A protein surface that mixes exposed aromatic rings with acidic and basic side chains poses a twofold chemical problem: a binder has to cover the nonpolar patches without stranding the charges beside them. The site examined here, formed by helices and loops of an iron-sulfur cluster assembly protein from Fervidibacillus, is such a surface. All structures and binding effects below come from computed models of the interface, not from measurements.

Target sequence: MKIIERCYEELKYVFDPELAVNIVDLGLIDHIDLTDDHSVTVTMNVLEHTKKDDIACLVKGVKYALRFVDGIEKVKVNIVSNPSWTPERMNEQMKKQLIG

Starting design, an 85-residue helical minibinder: DSDLKKIKKILELLENGDYDEIEKELEKIAENPDYRDKAEEVIELVTSGGTSPKDILNALYDLLYVVFQFEKKDKKKKKDKKDKQ

Predicted structure:
């Protein structure tokens, strides 16, 4: 399994602290870059109205979850608003639970 | 299974709301004196009736980091022994 694919699997253990739903199924991950052999940068959105404390929890979770991936020593998280998050980025099952 | 795998299982159990099983898994982690104090802090949060999921998640991530740091140190010690030929 490629290291990026492994990263997405581990990020399923990172949950939005208000919704208790993992950030991959919420569609928060924009992309993941390998910047060298041992460094990964995760570029992601947050949901609208996410408070700073919740953002800090998400960032902590991302950094720690990716330590399960062999070969990663440094993790950087970029929070972006462009492209903006939309409900269409969620998987179909999650849309039913959140949007109804 | 390693303590890291147990923490990953606990995170899955939290998503499913299986708090009784979470407590059992945390008690197993607390048997290791290196993690005992941190694991007991998480157990207290999980067994308290008013603790938010955010506080539990933060504490679980902190426990994950502590366990990872100890396991990383153990791997380095084993590698150093192999290099002494």
């Amino acid at each position: 399994m490629k290291i990026i694919e492994r990263c997405y699997e581990e990020l399923k253990y990172v949950f939005d602290p208000e919704l208790a739903v993992n950030i991959v199924d919420l569609g928060l991950i924009d992309h993941i870059d390998l910047t060298d052999d041992h460094s990964v940068t995760v570029t992601m959105n947050v949901l609208e109205h996410t408070k700073k404390d919740d953002i800090a929890c998400l960032v902590k979770g991302v950094k720690y979850a990716l330590r399960f991936v062999d070969g990663i020593e440094k993790v950087k998280v970029n929070i972006v608003s462009n492209p903006s998050w939309t409900p269409e980025r969620m998987n179909e099952q999650m849309k039913k639970q959140l949007i109804g | 299974d390693s303590d890291l795998k147990k923490i990953k299982k606990i995170l899955e159990l939290l998503e499913n709301g299986d708090y009784d099983e979470i407590e059992k898994e945390l008690e197993k982690i607390a048997e290791n004196p290196d993690y005992r104090d941190k694991a007991e802090e998480v157990i207290e949060l999980v067994t308290s009736g008013g603790t938010s999921p955010k506080d539990i998640l933060n504490a679980l991530y902190d426990l994950l980091y502590v366990v990872f740091q100890f396991e990383k140190k153990d791997k380095k010690k084993k590698k150093d022994k192999k290099d002494k030929q």

The starting design cannot be placed on the target with confidence. Each candidate is compared with the parent sequence, meaning the best design up to that point.

With E12D+D62R installed, the design is predicted to be an inferior binder. The mutations shorten an acidic side chain in binder helix 1 and reverse a charge in helix 4. Neither sequence docks reliably, so no contacts explain the difference, and the pair is dropped.

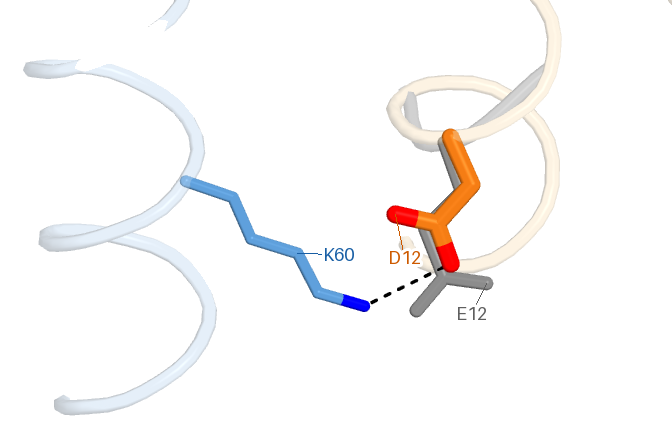
E12D near target K60, with the earlier binder overlaid on the new pose; close-ups show old side chains in gray, new ones in orange and target residues in blue. The close-ups each come from a single predicted structure, whose polar contacts are dashed; a bond that most other predictions lack is treated as absent in the text.

Applied to the parent sequence, Y61E disfavors binding in the model. It replaces a broad aromatic ring in helix 4 with a carboxylate, which is costly to bury. That may matter, but both poses are too uncertain to confirm it. Binder Y61 stays.

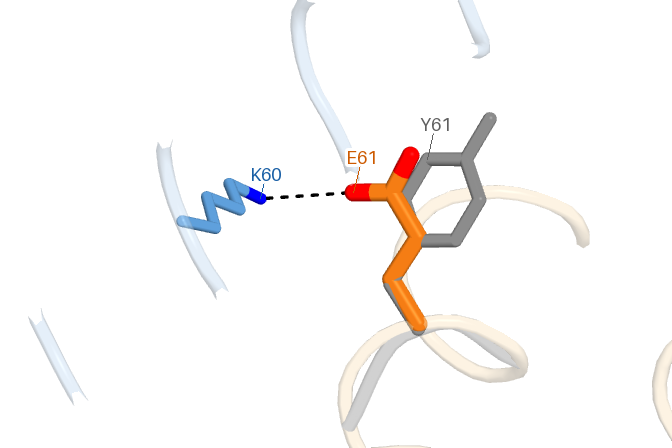
Y61E and target K60, with the earlier binder overlaid on the new pose.

For D37E+K54R, the computed verdict is favorable, and a defined pose emerges. Binder R54, in helix 4, lies against target P17, D53, D54 and C57 and forms a salt bridge with target D54. Binder E37, in helix 3, makes no lasting contact. Arginine's long chain and flat cationic tip plausibly suit this partly nonpolar, partly acidic patch, although the mutations are not tested separately. Both are carried forward.

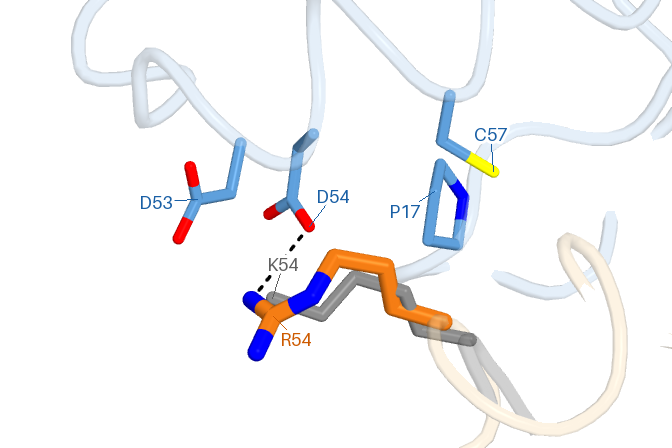
K54R beside target P17, D53, D54 and C57.

Introducing N58S+D74E lowers the predicted affinity, and the pose becomes uncertain again. In the parent sequence, binder N58 rests against target C57, while D74, farther along helix 4, has no stable partner. The loss cannot be assigned to either mutation, and neither is kept.

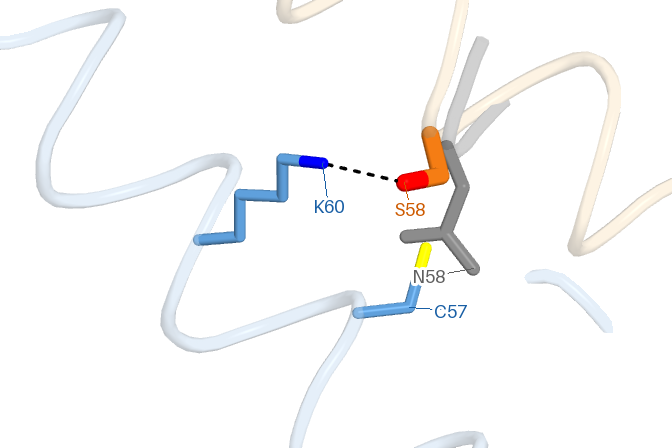
N58S with target C57 and K60.

If the binder acquires F68Y+K76A, the complex is expected to be about as stable as before. Binder F68, in helix 4, contacts target F68. Tyrosine preserves that contact and also reaches target R67, hydrogen bonding to its backbone. Binder position 76 stays clear of the target. The added bond brings no net gain, perhaps because it only replaces bonds to water, and the parent sequence stands.

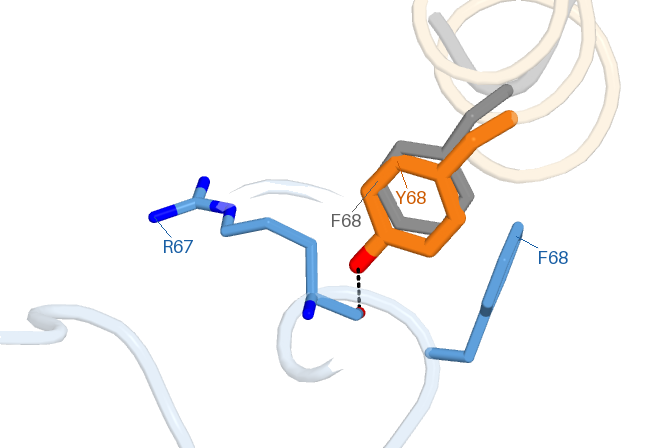
F68Y with target R67 and F68.

With S2E+Y65H, the model yields a superior binder. In helix 4, histidine lies against target Y64 just as tyrosine does, and binder position 2 engages the target in neither form. Elsewhere, binder Y61 gains a contact with target V14. The smaller ring may let the helix settle differently, but that is an inference from a paired change. This candidate becomes the parent sequence.

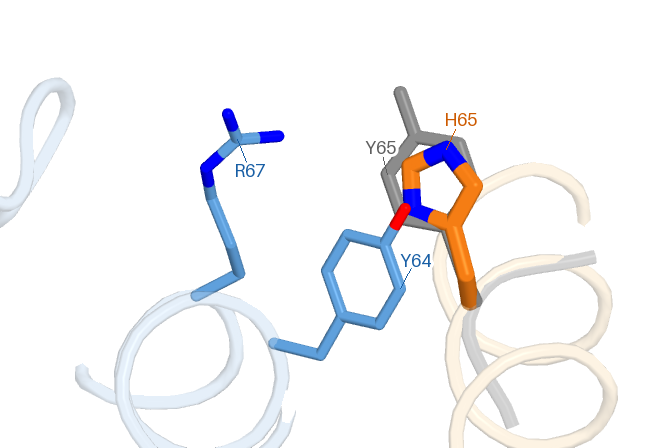
Y65H with target Y64 and R67.

L4G+K8L strongly disfavors predicted binding, leaving no reliable pose. Both positions belong to helix 1, where binder L4 contacts target F68, and binder K8 forms a salt bridge with target E10 while lying along Y13. Glycine removes a nonpolar side chain and tends to weaken helices, and leucine cannot pair with an acid. Either could explain the result, and both are discarded.

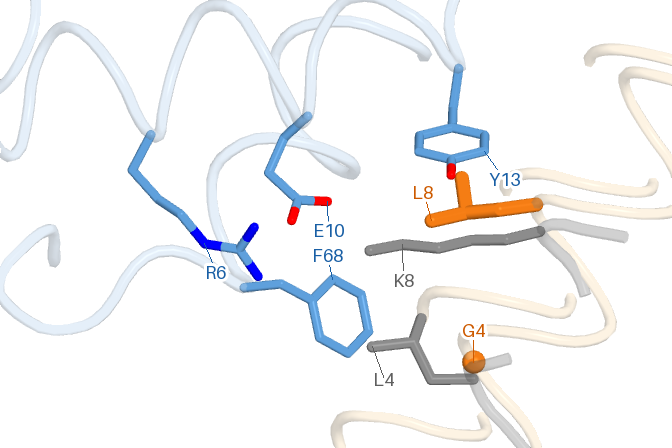
L4G+K8L with target R6, E10, Y13 and F68, the candidate overlaid on the earlier pose.

For L11E+E15Q, the modelled verdict is strongly unfavorable, and the docking is again indeterminate. In helix 1 of the parent sequence, L11 only grazes target Y13 and F15, while E15 rests on F15. A carboxylate at position 11 may be poorly solvated beside those rings, or may disturb the binder's own packing, though E15Q could also contribute. The pair is set aside.

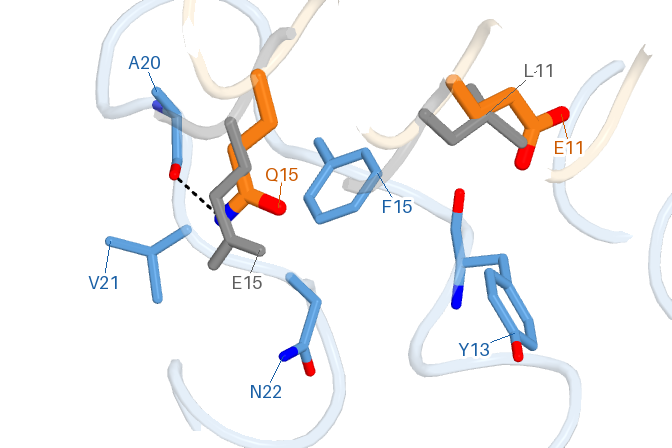
L11E+E15Q with target Y13, F15, A20, V21 and N22.

Introducing E12M+R54L leaves the predicted affinity about the same. Binder M12 keeps the contact with target Y13 but lacks the hydrogen bond that E12 makes to it. Binder L54 gives up the salt bridge to target D54 and lies against P17, D53 and C57. Neither polar bond appears indispensable, possibly because nonpolar packing compensates. The parent sequence is unchanged.

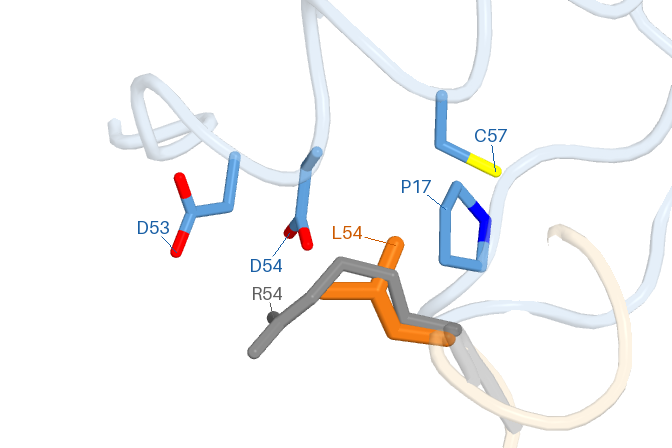
R54L with target P17, D53, D54 and C57.

Should the binder acquire L11F+R54Q, the complex is expected to be far less stable, with no dependable pose. Phenylalanine may be too bulky for the space that binder L11 occupies near target Y13 and F15. Glutamine at position 54 offers neither arginine's charge for target D54 nor leucine's nonpolar surface. The two effects cannot be separated, and neither mutation is adopted.

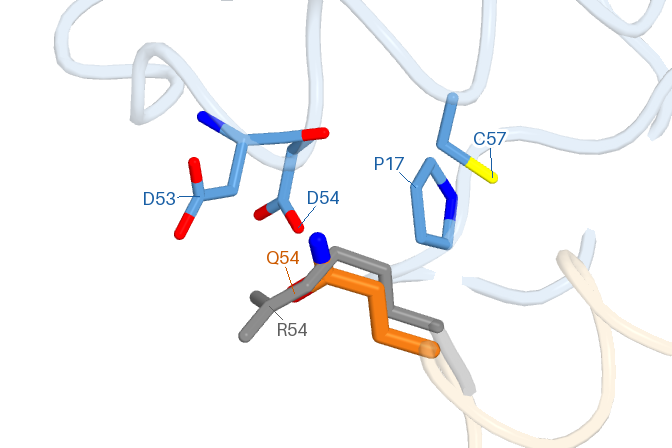
R54Q with target P17, D53, D54 and C57.

With N58S alone, the design is predicted to be a roughly equivalent binder. Serine trades asparagine's contact with target C57 for a hydrogen bond to target K60, while binder Y61 loses touch with target V14. These changes may cancel. The earlier setback with N58S+D74E could therefore reflect D74E or the different parent sequence. N58 remains for now.

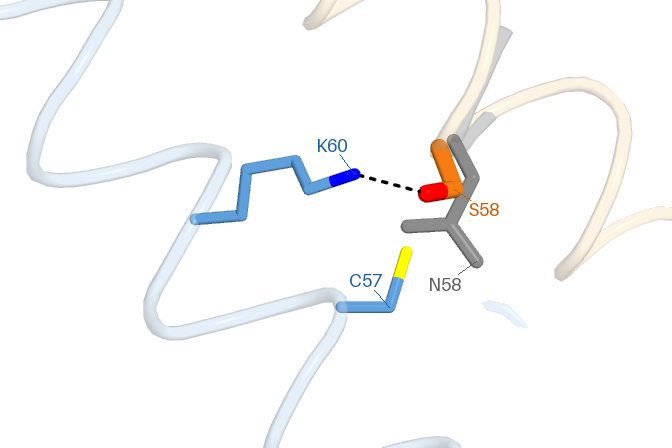
N58S on its own, with target C57 and K60.

Applied to the parent sequence, L64M favors binding in the model. Binder L64, in helix 4, contacts target Y64 and F68, and methionine retains both while also reaching A65. Its longer, unbranched chain probably fits better between the aromatic rings, against which sulfur also packs well. Here the gain belongs to a single mutation, which is carried forward.

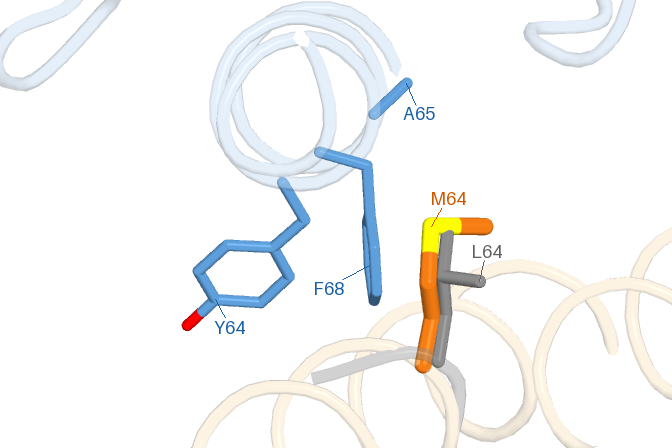
L64M with target Y64, A65 and F68.

For E12T+N16A, the computed verdict is neutral. Binder T12 loses the hydrogen bond to target Y13 and merely brushes the ring, while position 16, also in helix 1, has no persistent contact before or after. Together with the E12M result, this suggests that position 12 is tolerant. The parent sequence is retained.

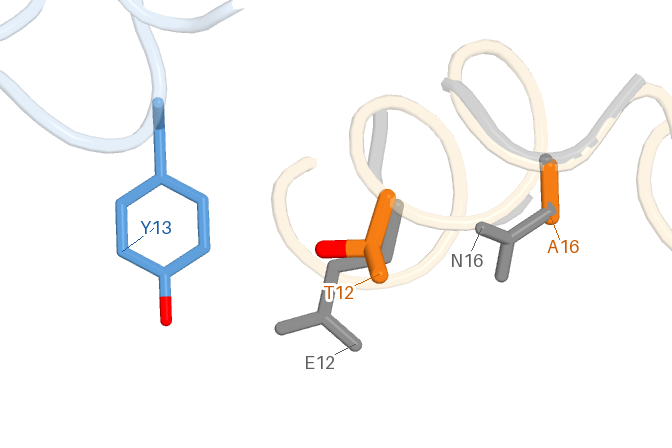
E12T+N16A with target Y13.

Introducing E15A+P53L raises the predicted affinity. Binder P53, in helix 4, scarcely reaches target P17, whereas leucine covers both P17 and A20. Binder A15 still contacts target F15, without placing a charge beside it. Binder D62 gains contact with target K60, while L11 loosens from target F15 and E12 loses its hydrogen bond to target Y13. A better nonpolar match to the target's loop is a reasonable explanation, and both mutations are kept.

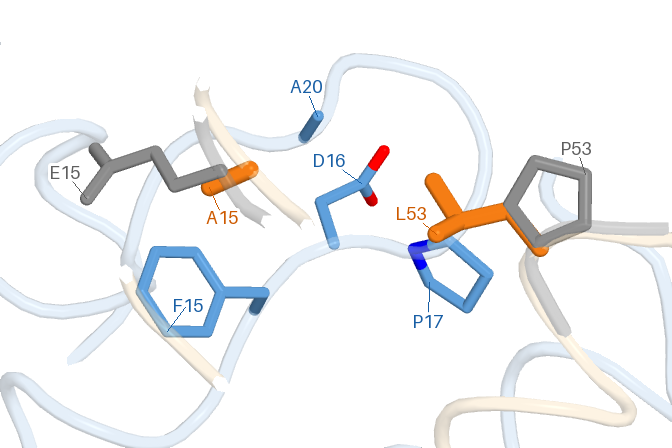
E15A+P53L with target F15, D16, P17 and A20.

Once the binder acquires I22T+K77A, the complex is expected to be more stable. Neither position 22, in helix 2, nor position 77, in helix 4, touches the target consistently in either form, so the contacts do not explain the gain. The pair joins the parent sequence.

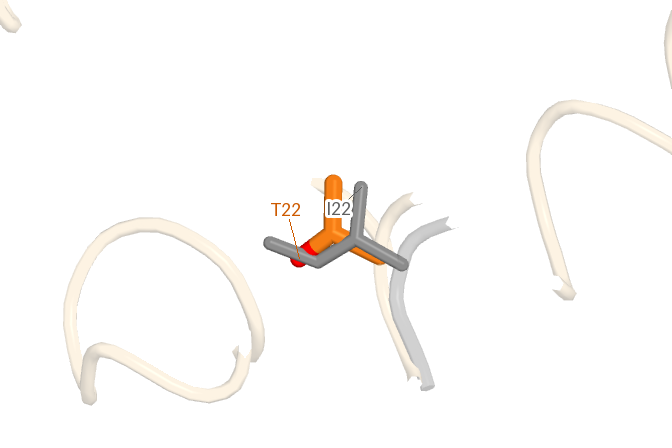
I22T, with no target residue near enough to be drawn.

With L11N installed, the model gives an inferior binder. Asparagine hydrogen bonds to the backbone of target Y13 and contacts F15, whereas leucine only skims those residues. The closer contact evidently does not pay for what is lost. Since every candidate replacing L11 fares worse, leucine's size and nonpolar character may help support the binder's own helix packing. L11 is kept.

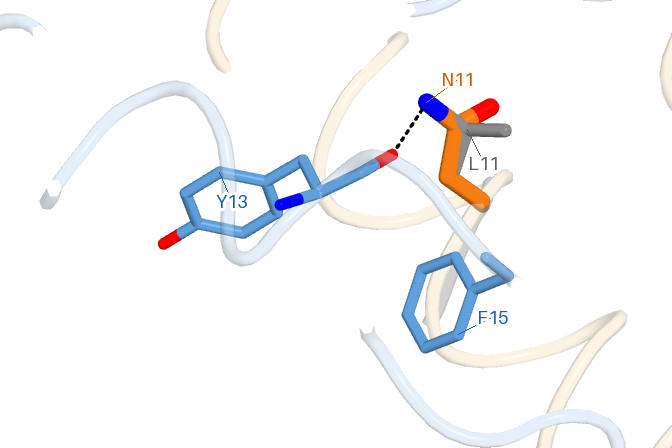
L11N with target Y13 and F15.

Applied to the parent sequence, N58S+F70V is predicted to favor binding. Binder S58 again exchanges contact with target C57 for a hydrogen bond to K60. Binder position 70, in helix 4, has no steady partner on the target, but nearby V67 now reaches target F68. Because N58S alone is neutral in an earlier background, the gain may depend on F70V or on the combination. Both mutations are adopted.

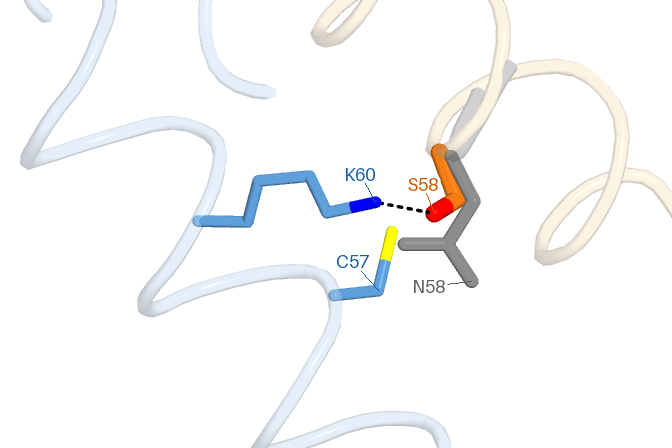
N58S, here accompanied by F70V, with target C57 and K60.

This candidate is the best design overall, with a confidently modelled interface and far better predicted binding than the start. It carries S2E+E15A+I22T+D37E+P53L+K54R+N58S+L64M+Y65H+F70V+K77A.

Final sequence: DEDLKKIKKILELLANGDYDETEKELEKIAENPDYREKAEEVIELVTSGGTSLRDILSALYDLMHVVFQVEKKDKKAKKDKKDKQ

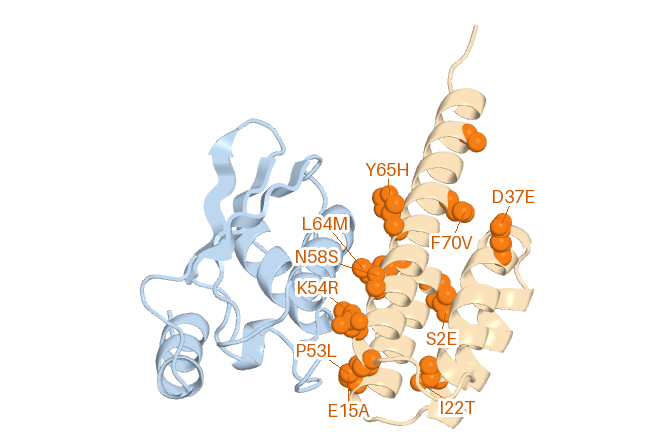
The final complex, with the target in pale blue, the binder in pale orange and side chains that differ from the start as orange spheres.

For this target, the predictions favor broad nonpolar coverage, supplied mainly by binder helix 4. Aliphatic L53 and L57 cover the target loop at F15, P17 and A20. Aromatic Y61 spans target V14, C57, K60 and G61 and hydrogen bonds to the backbone of F15. Flexible M64 meets target Y64, A65 and F68, flanked by the rings of binder H65 and F68 and by V67. Helix 1 adds L4 against target F68 and a small, uncharged A15 against target F15.

Complementary polar groups accompany this packing: binder K8 pairs with target E10, binder R54 with target D54, and binder D62 and S58 with target K60. Position 54 also appears to accept leucine, and position 12 tolerates several side chains beside target Y13.

The predictions argue against an acid at binder position 61, against replacing L11, and against giving up L4 and K8 together. Extra hydrogen bonds, as from Y68 or N11, are no assurance of improvement. Binder K72 remains close to the like-charged target R67, a possible repulsion that no candidate tests.